Client: The target is a thioredoxin domain-containing protein from Pseudomonadota.

Target sequence: MNTNYASTEPSRAEVDGLPGPTLVEFGAPWCGICKAAQPLIAQALDGAKPLRHLKIEDGSGRPLGRSYGIKLWPTLIFLRDGQEVGRLVRPTSVDAISDELTRLAQPA

Starting minibinder: FANMSLDEKAEMFDNMTVADLKEMARKVERIMGVPPPKGKFPDSEDFRRTMMNYALDQEDYMLRAGGRLRRARREFNREMDRFARIAASR

Consultant: All structures and binding outcomes here are computed predictions rather than measurements.

Client: What does Pro42Lys do in the binder's loop?

Consultant: It is predicted to be neutral. Proline rests against target Gly61, whereas lysine hydrogen-bonds through its backbone to target Ser60, apparently an even trade. The starting design remains the parent, the best design so far.

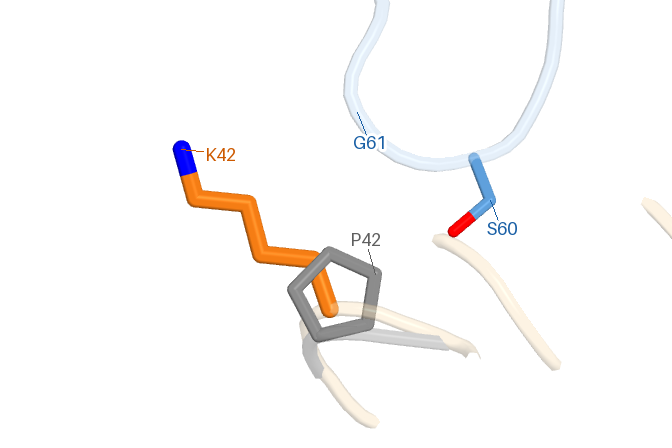
Pro42Lys near target Ser60 and Gly61, with the old side chain gray, the new one orange and target residues blue. Dashes in these pictures mark polar contacts in a single prediction; the text goes by what most predictions agree on, which may be fewer bonds.

Client: And Asn53Ile, in helix 3?

Consultant: This is predicted to impair binding. Asparagine hydrogen-bonds to the target backbone at Lys71 and Trp73 and lies against Trp73. The variant has no reliable bound model, but isoleucine's side chain cannot form those bonds, a likely cause.

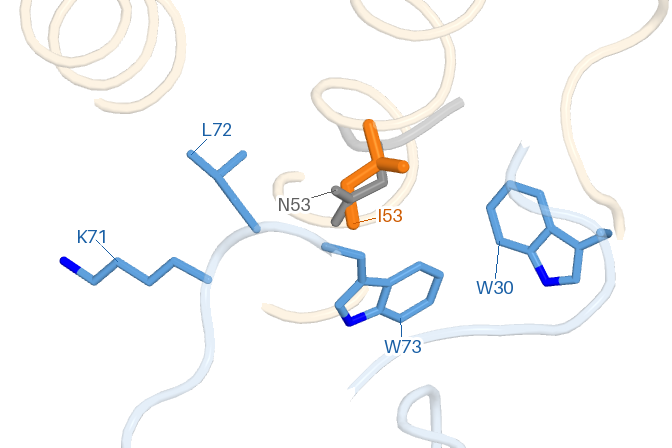
Asn53Ile with target Trp30, Lys71, Leu72 and Trp73.

Client: What about Lys40Arg in the loop?

Consultant: Predicted binding is unchanged. Both residues bond to target Ser60 through their own backbone, which may explain the tolerance.

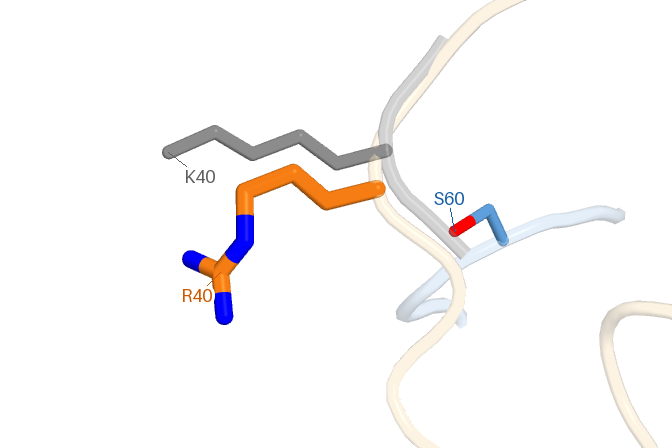
Lys40Arg beside target Ser60.

Client: How do Ala10Tyr in helix 1 and Arg64Phe in helix 3 fare?

Consultant: The pair is predicted to be deleterious. Ala10 has no persistent target contact, and Arg64 only grazes target Ala36. With the variant's placement uncertain, these contacts don't explain the loss.

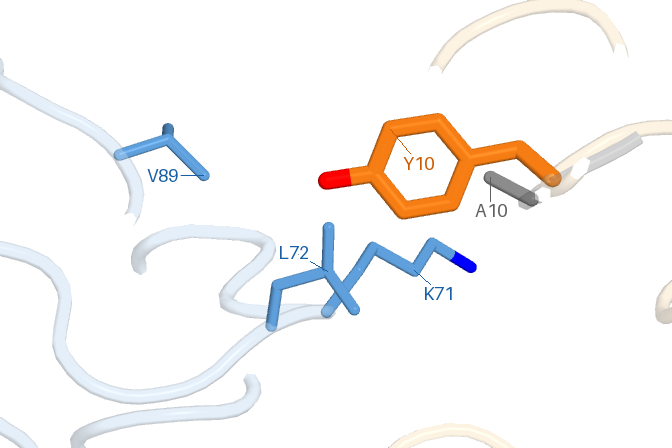
Ala10Tyr with target Lys71, Leu72 and Val89.

Client: Suppose Lys27Ala, in helix 2, accompanies Pro42Lys?

Consultant: The prediction is neutral. Position 27 has no lasting target contact either way. Lys42 again trades packing at target Gly61 for a backbone bond to Ser60, and binder Asp46 also bonds to that serine, without evident benefit.

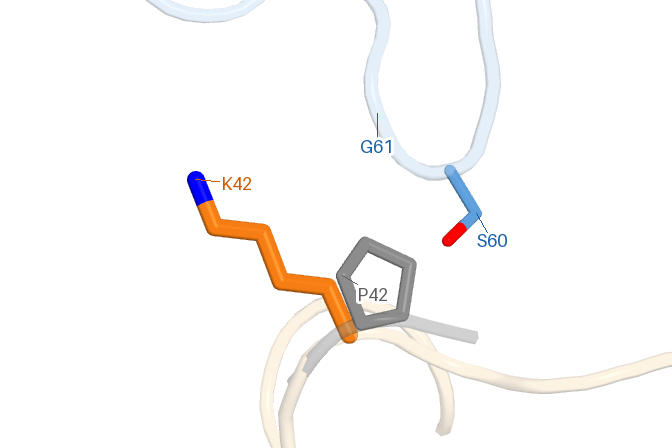
Pro42Lys beside target Ser60 and Gly61.

Client: And Arg64Lys alone?

Consultant: It is predicted to be neutral. Both side chains are positive, and both merely brush target Ala36.

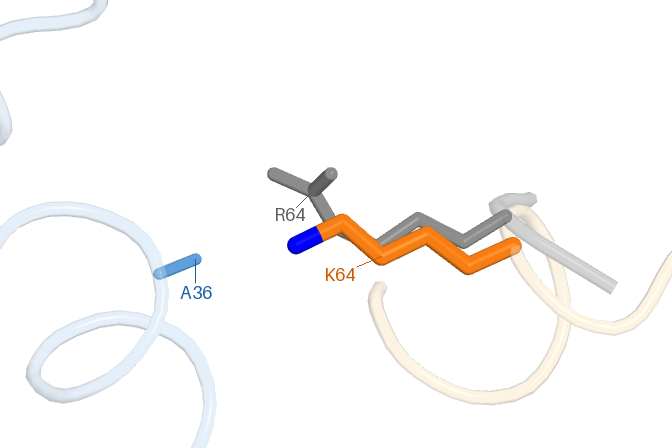
Arg64Lys near target Ala36.

Client: What happens with Ala10Asp and Asn53Leu?

Consultant: Together they are predicted to impair binding, and no dependable complex emerges. Leucine cannot reproduce asparagine's bonds to the target backbone, though the new charge at position 10 could also contribute.

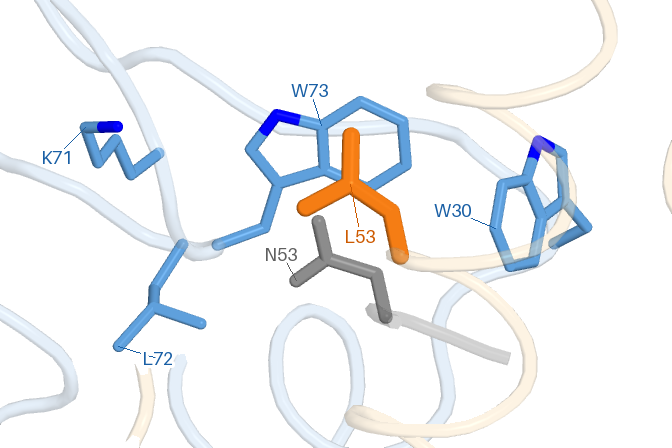
Asn53Leu with target Trp30, Lys71, Leu72 and Trp73.

Client: This round pairs Tyr54Phe in helix 3 with Ala72Pro in helix 4. What follows?

Consultant: Predicted binding stays about level. Phenylalanine packs against target Trp30, which tyrosine only skims. Proline can disrupt helices, but binder position 72 has no stable target contact before or after.

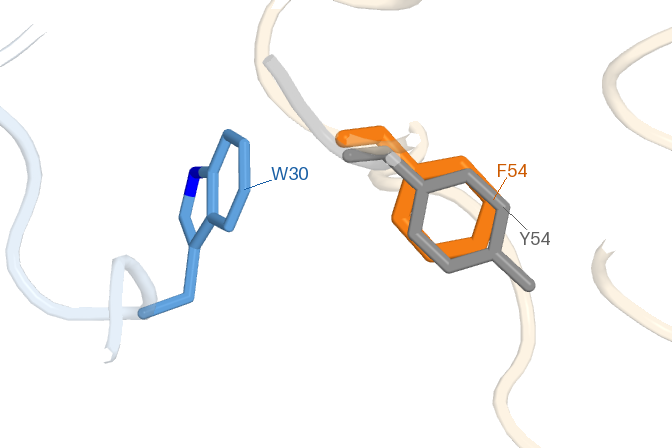
Tyr54Phe beside target Trp30.

Client: What about Asn53Glu with Leu56Phe, both in helix 3?

Consultant: They are predicted to be strongly deleterious, with no trustworthy bound arrangement. Glutamate adds charge and lacks asparagine's hydrogen-bond donor. Leu56 lightly touches target Ile33, Leu72 and Arg90, where phenylalanine might crowd. Either substitution could be responsible.

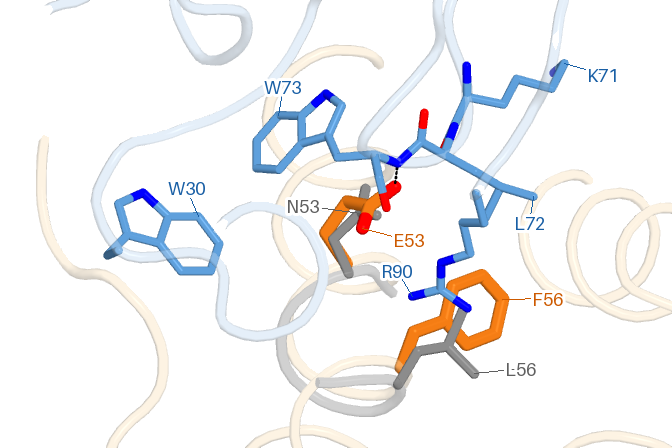
Asn53Glu and Leu56Phe with target Trp30, Lys71, Leu72, Trp73 and Arg90.

Client: And Ala10Gln with Tyr54Trp?

Consultant: This pair is predicted to improve binding and gives the new parent. Glutamine just reaches target Lys71 and Leu72, while tryptophan settles against target Trp30. Phenylalanine also packs there without a gain, so the larger ring may matter, but its effect cannot be separated from glutamine's.

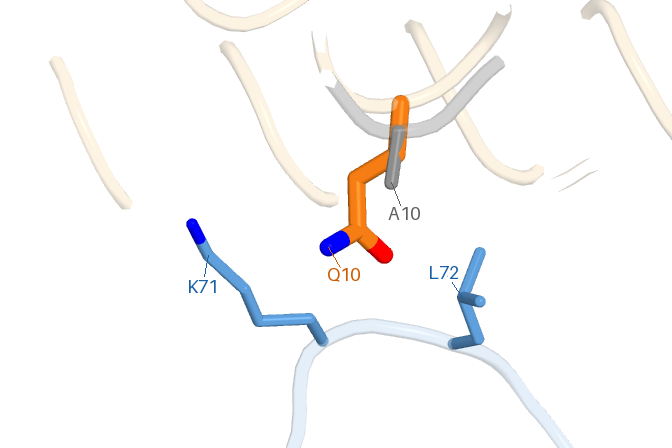
Ala10Gln near target Lys71 and Leu72.

Client: On that parent, what do Asp14Glu in helix 1 and Gly39Gln in the loop do?

Consultant: They are predicted to be beneficial, and both carry forward. Position 14 gives up its salt bridge to target Lys71, but binder Glu45 forms one instead. Gln39 packs against target Ser60, a contact glycine lacks, and binder Gln10 now rests on target Leu72. The gain may come from this wider rearrangement.

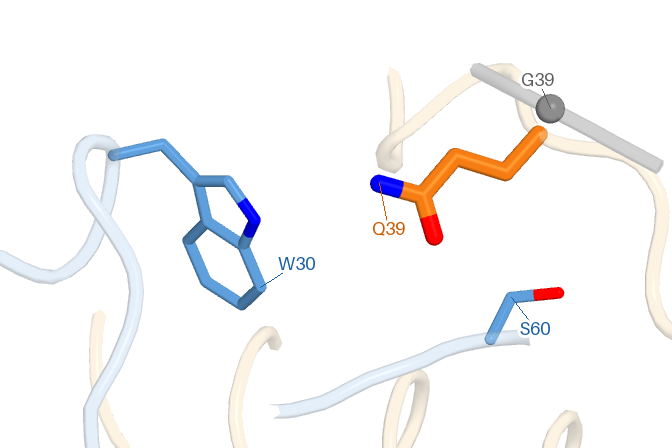
Gly39Gln with target Trp30 and Ser60.

Client: What about Thr50Val in helix 3?

Consultant: It is predicted to improve binding greatly and joins the parent. Threonine only grazes target Trp30, Ser60 and Trp73, whereas valine sits against target Gly59. Binder Gln39 also gains a bond to the backbone of target Ser60. Replacing a hydroxyl with a methyl keeps the size similar and probably avoids burying a poorly satisfied polar group.

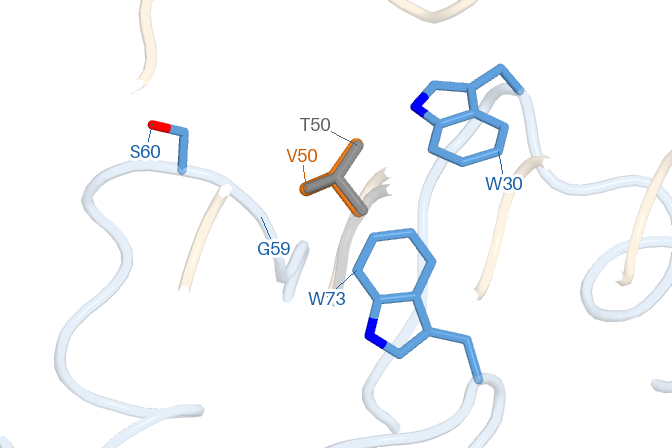
Thr50Val among target Trp30, Gly59, Ser60 and Trp73.

Client: And Asp57Leu, further along that helix?

Consultant: A large loss of binding is predicted. Aspartate touches target Cys31 and hydrogen-bonds to the backbone of Gly32 and Ile33. Leucine packs along target Trp30 through Ile33 without those bonds, and binder Gln39 loses its hydrogen bond too. A carboxylate probably suits the exposed backbone amides where this target helix begins.

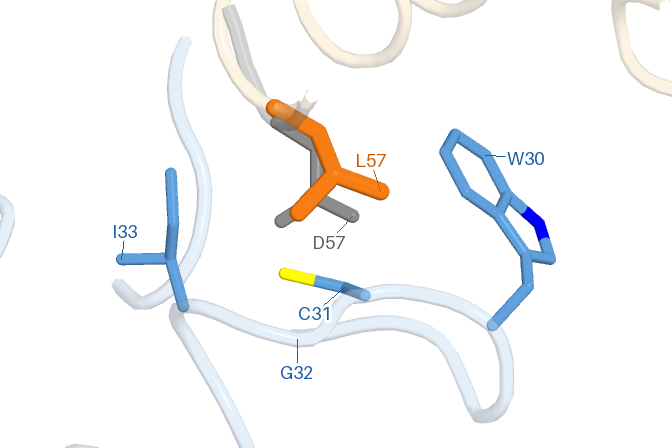
Asp57Leu with target Trp30, Cys31, Gly32 and Ile33.

Client: How does Lys40Leu fare with Arg49Asp in helix 3?

Consultant: The combination is predicted to be strongly deleterious. Despite the like charge of nearby target Arg66, Arg49 forms a salt bridge with target Asp58 and bonds to the backbone of Gly59 and Ile70. Aspartate instead pairs with target Lys71. Position 40 loses its bond to target Ser60, and binder Asp43 its bridge to Arg66. Losing arginine's network seems the likeliest cause, though it isn't isolated.

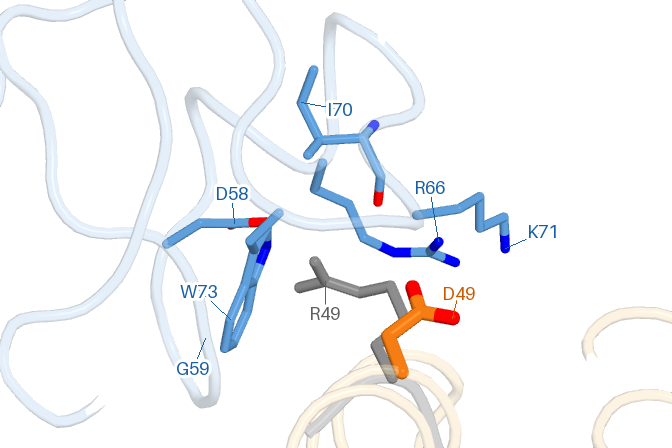
Arg49Asp with target Asp58, Gly59, Arg66, Ile70 and Lys71.

Client: What does Asp57Tyr do?

Consultant: It is predicted to impair binding severely. Tyrosine lies against target Gly32 without aspartate's backbone bonds, again suggesting that packing cannot replace them.

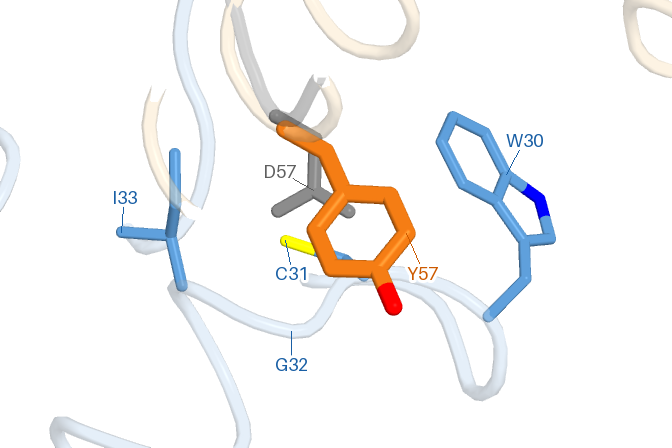
Asp57Tyr beside target Trp30, Cys31, Gly32 and Ile33.

Client: And Ala2Glu, near the binder's N-terminus, with Gln39Lys?

Consultant: These are predicted to be neutral, so the parent stays. Position 2 makes no sustained target contact. Lys39 still packs against target Ser60, exchanging the hydrogen bond there for a salt bridge with target Glu57, which may compensate.

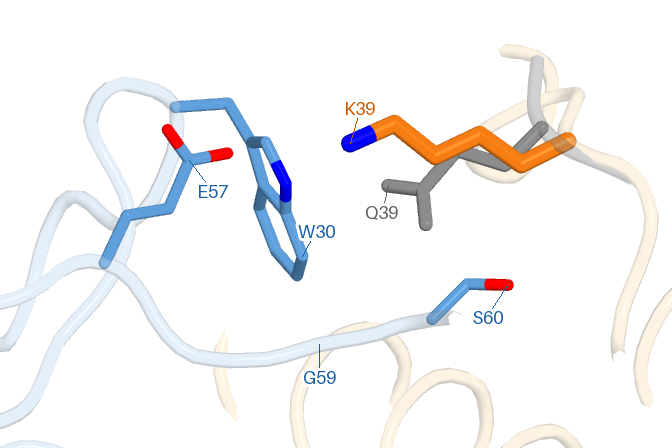
Gln39Lys with target Trp30, Glu57, Gly59 and Ser60.

Client: What comes of Val50Thr with Trp54Phe?

Consultant: Predicted binding falls sharply. Threonine loses the packing at target Gly59, and binder Gln39 loses its bond to target Ser60, while phenylalanine still meets target Trp30. The earlier Thr50Val round points to position 50, although the smaller ring may contribute.

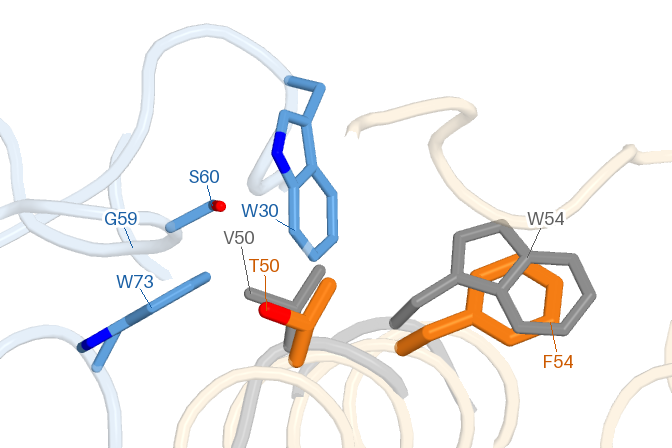
Val50Thr and Trp54Phe with target Trp30, Gly59, Ser60 and Trp73.

Client: What about Val50Ala with Asp57Glu?

Consultant: They are predicted to be highly deleterious, and the binder cannot be placed reliably. Alanine may be too small to reach target Gly59, and glutamate too long for aspartate's bonding geometry; their effects aren't separable.

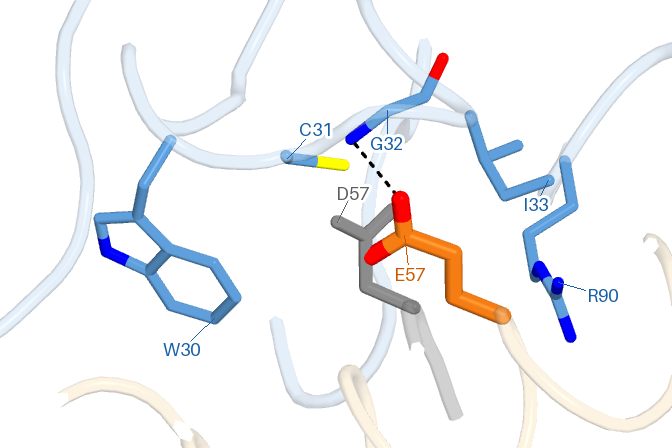
Asp57Glu with target Trp30, Cys31, Gly32, Ile33 and Arg90.

Client: And Arg49Ile with Asn53Phe?

Consultant: This pair is predicted to impair binding greatly. No convincing complex is available, but both substitutions remove polar groups that bond to the target backbone, a plausible explanation.

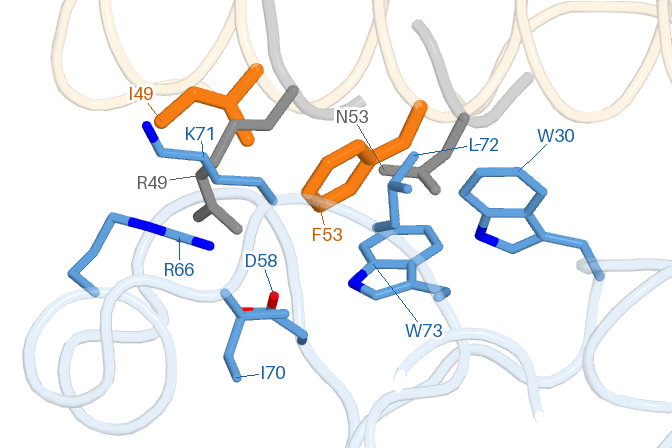
Arg49Ile and Asn53Phe with target Asp58, Arg66, Ile70, Lys71 and Trp73.

Client: Which design is best overall?

Consultant: The parent carrying Ala10Gln, Asp14Glu, Gly39Gln, Thr50Val and Tyr54Trp is predicted to bind far better than the start, with a confidently modelled interface.

Its sequence: FANMSLDEKQEMFENMTVADLKEMARKVERIMGVPPPKQKFPDSEDFRRVMMNWALDQEDYMLRAGGRLRRARREFNREMDRFARIAASR

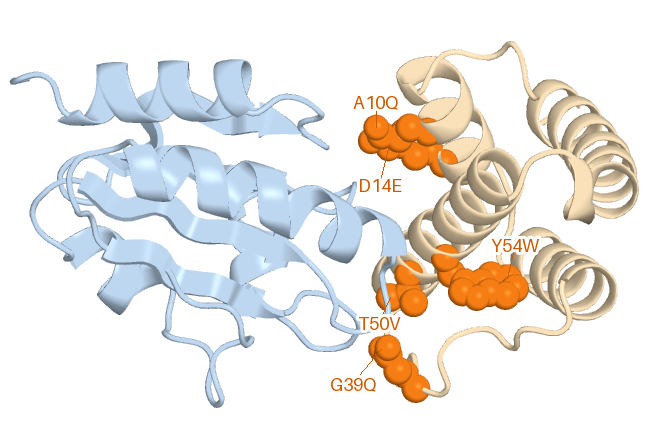
The final complex, with the target pale blue, the binder pale orange and side chains that differ from the start as orange spheres.

Client: What does this target want from a binder?

Consultant: The predictions favor a helix whose polar side chains bond to the target backbone: Arg49 at Gly59 and Ile70, Asn53 at Lys71 and Trp73, and Asp57 at Gly32 and Ile33. Charges complement these bonds, with binder Arg49 meeting target Asp58, and binder Asp43 and Asp46 meeting target Arg66.

Between these anchors, they favor compact, nonpolar Val50 against target Gly59, the clearest single gain. Binder Trp54 against target Trp30, and Gln10 against target Leu72, have support as a pair. Binder positions 39, 40, 42 and 64 tolerate the lysine or arginine substitutions tried.

They disfavor hydrophobic replacements for Asn53 or Asp57 and a return to threonine at 50. Replacing Arg49, or lengthening Asp57 to glutamate, also looks risky, although that evidence comes only from paired substitutions.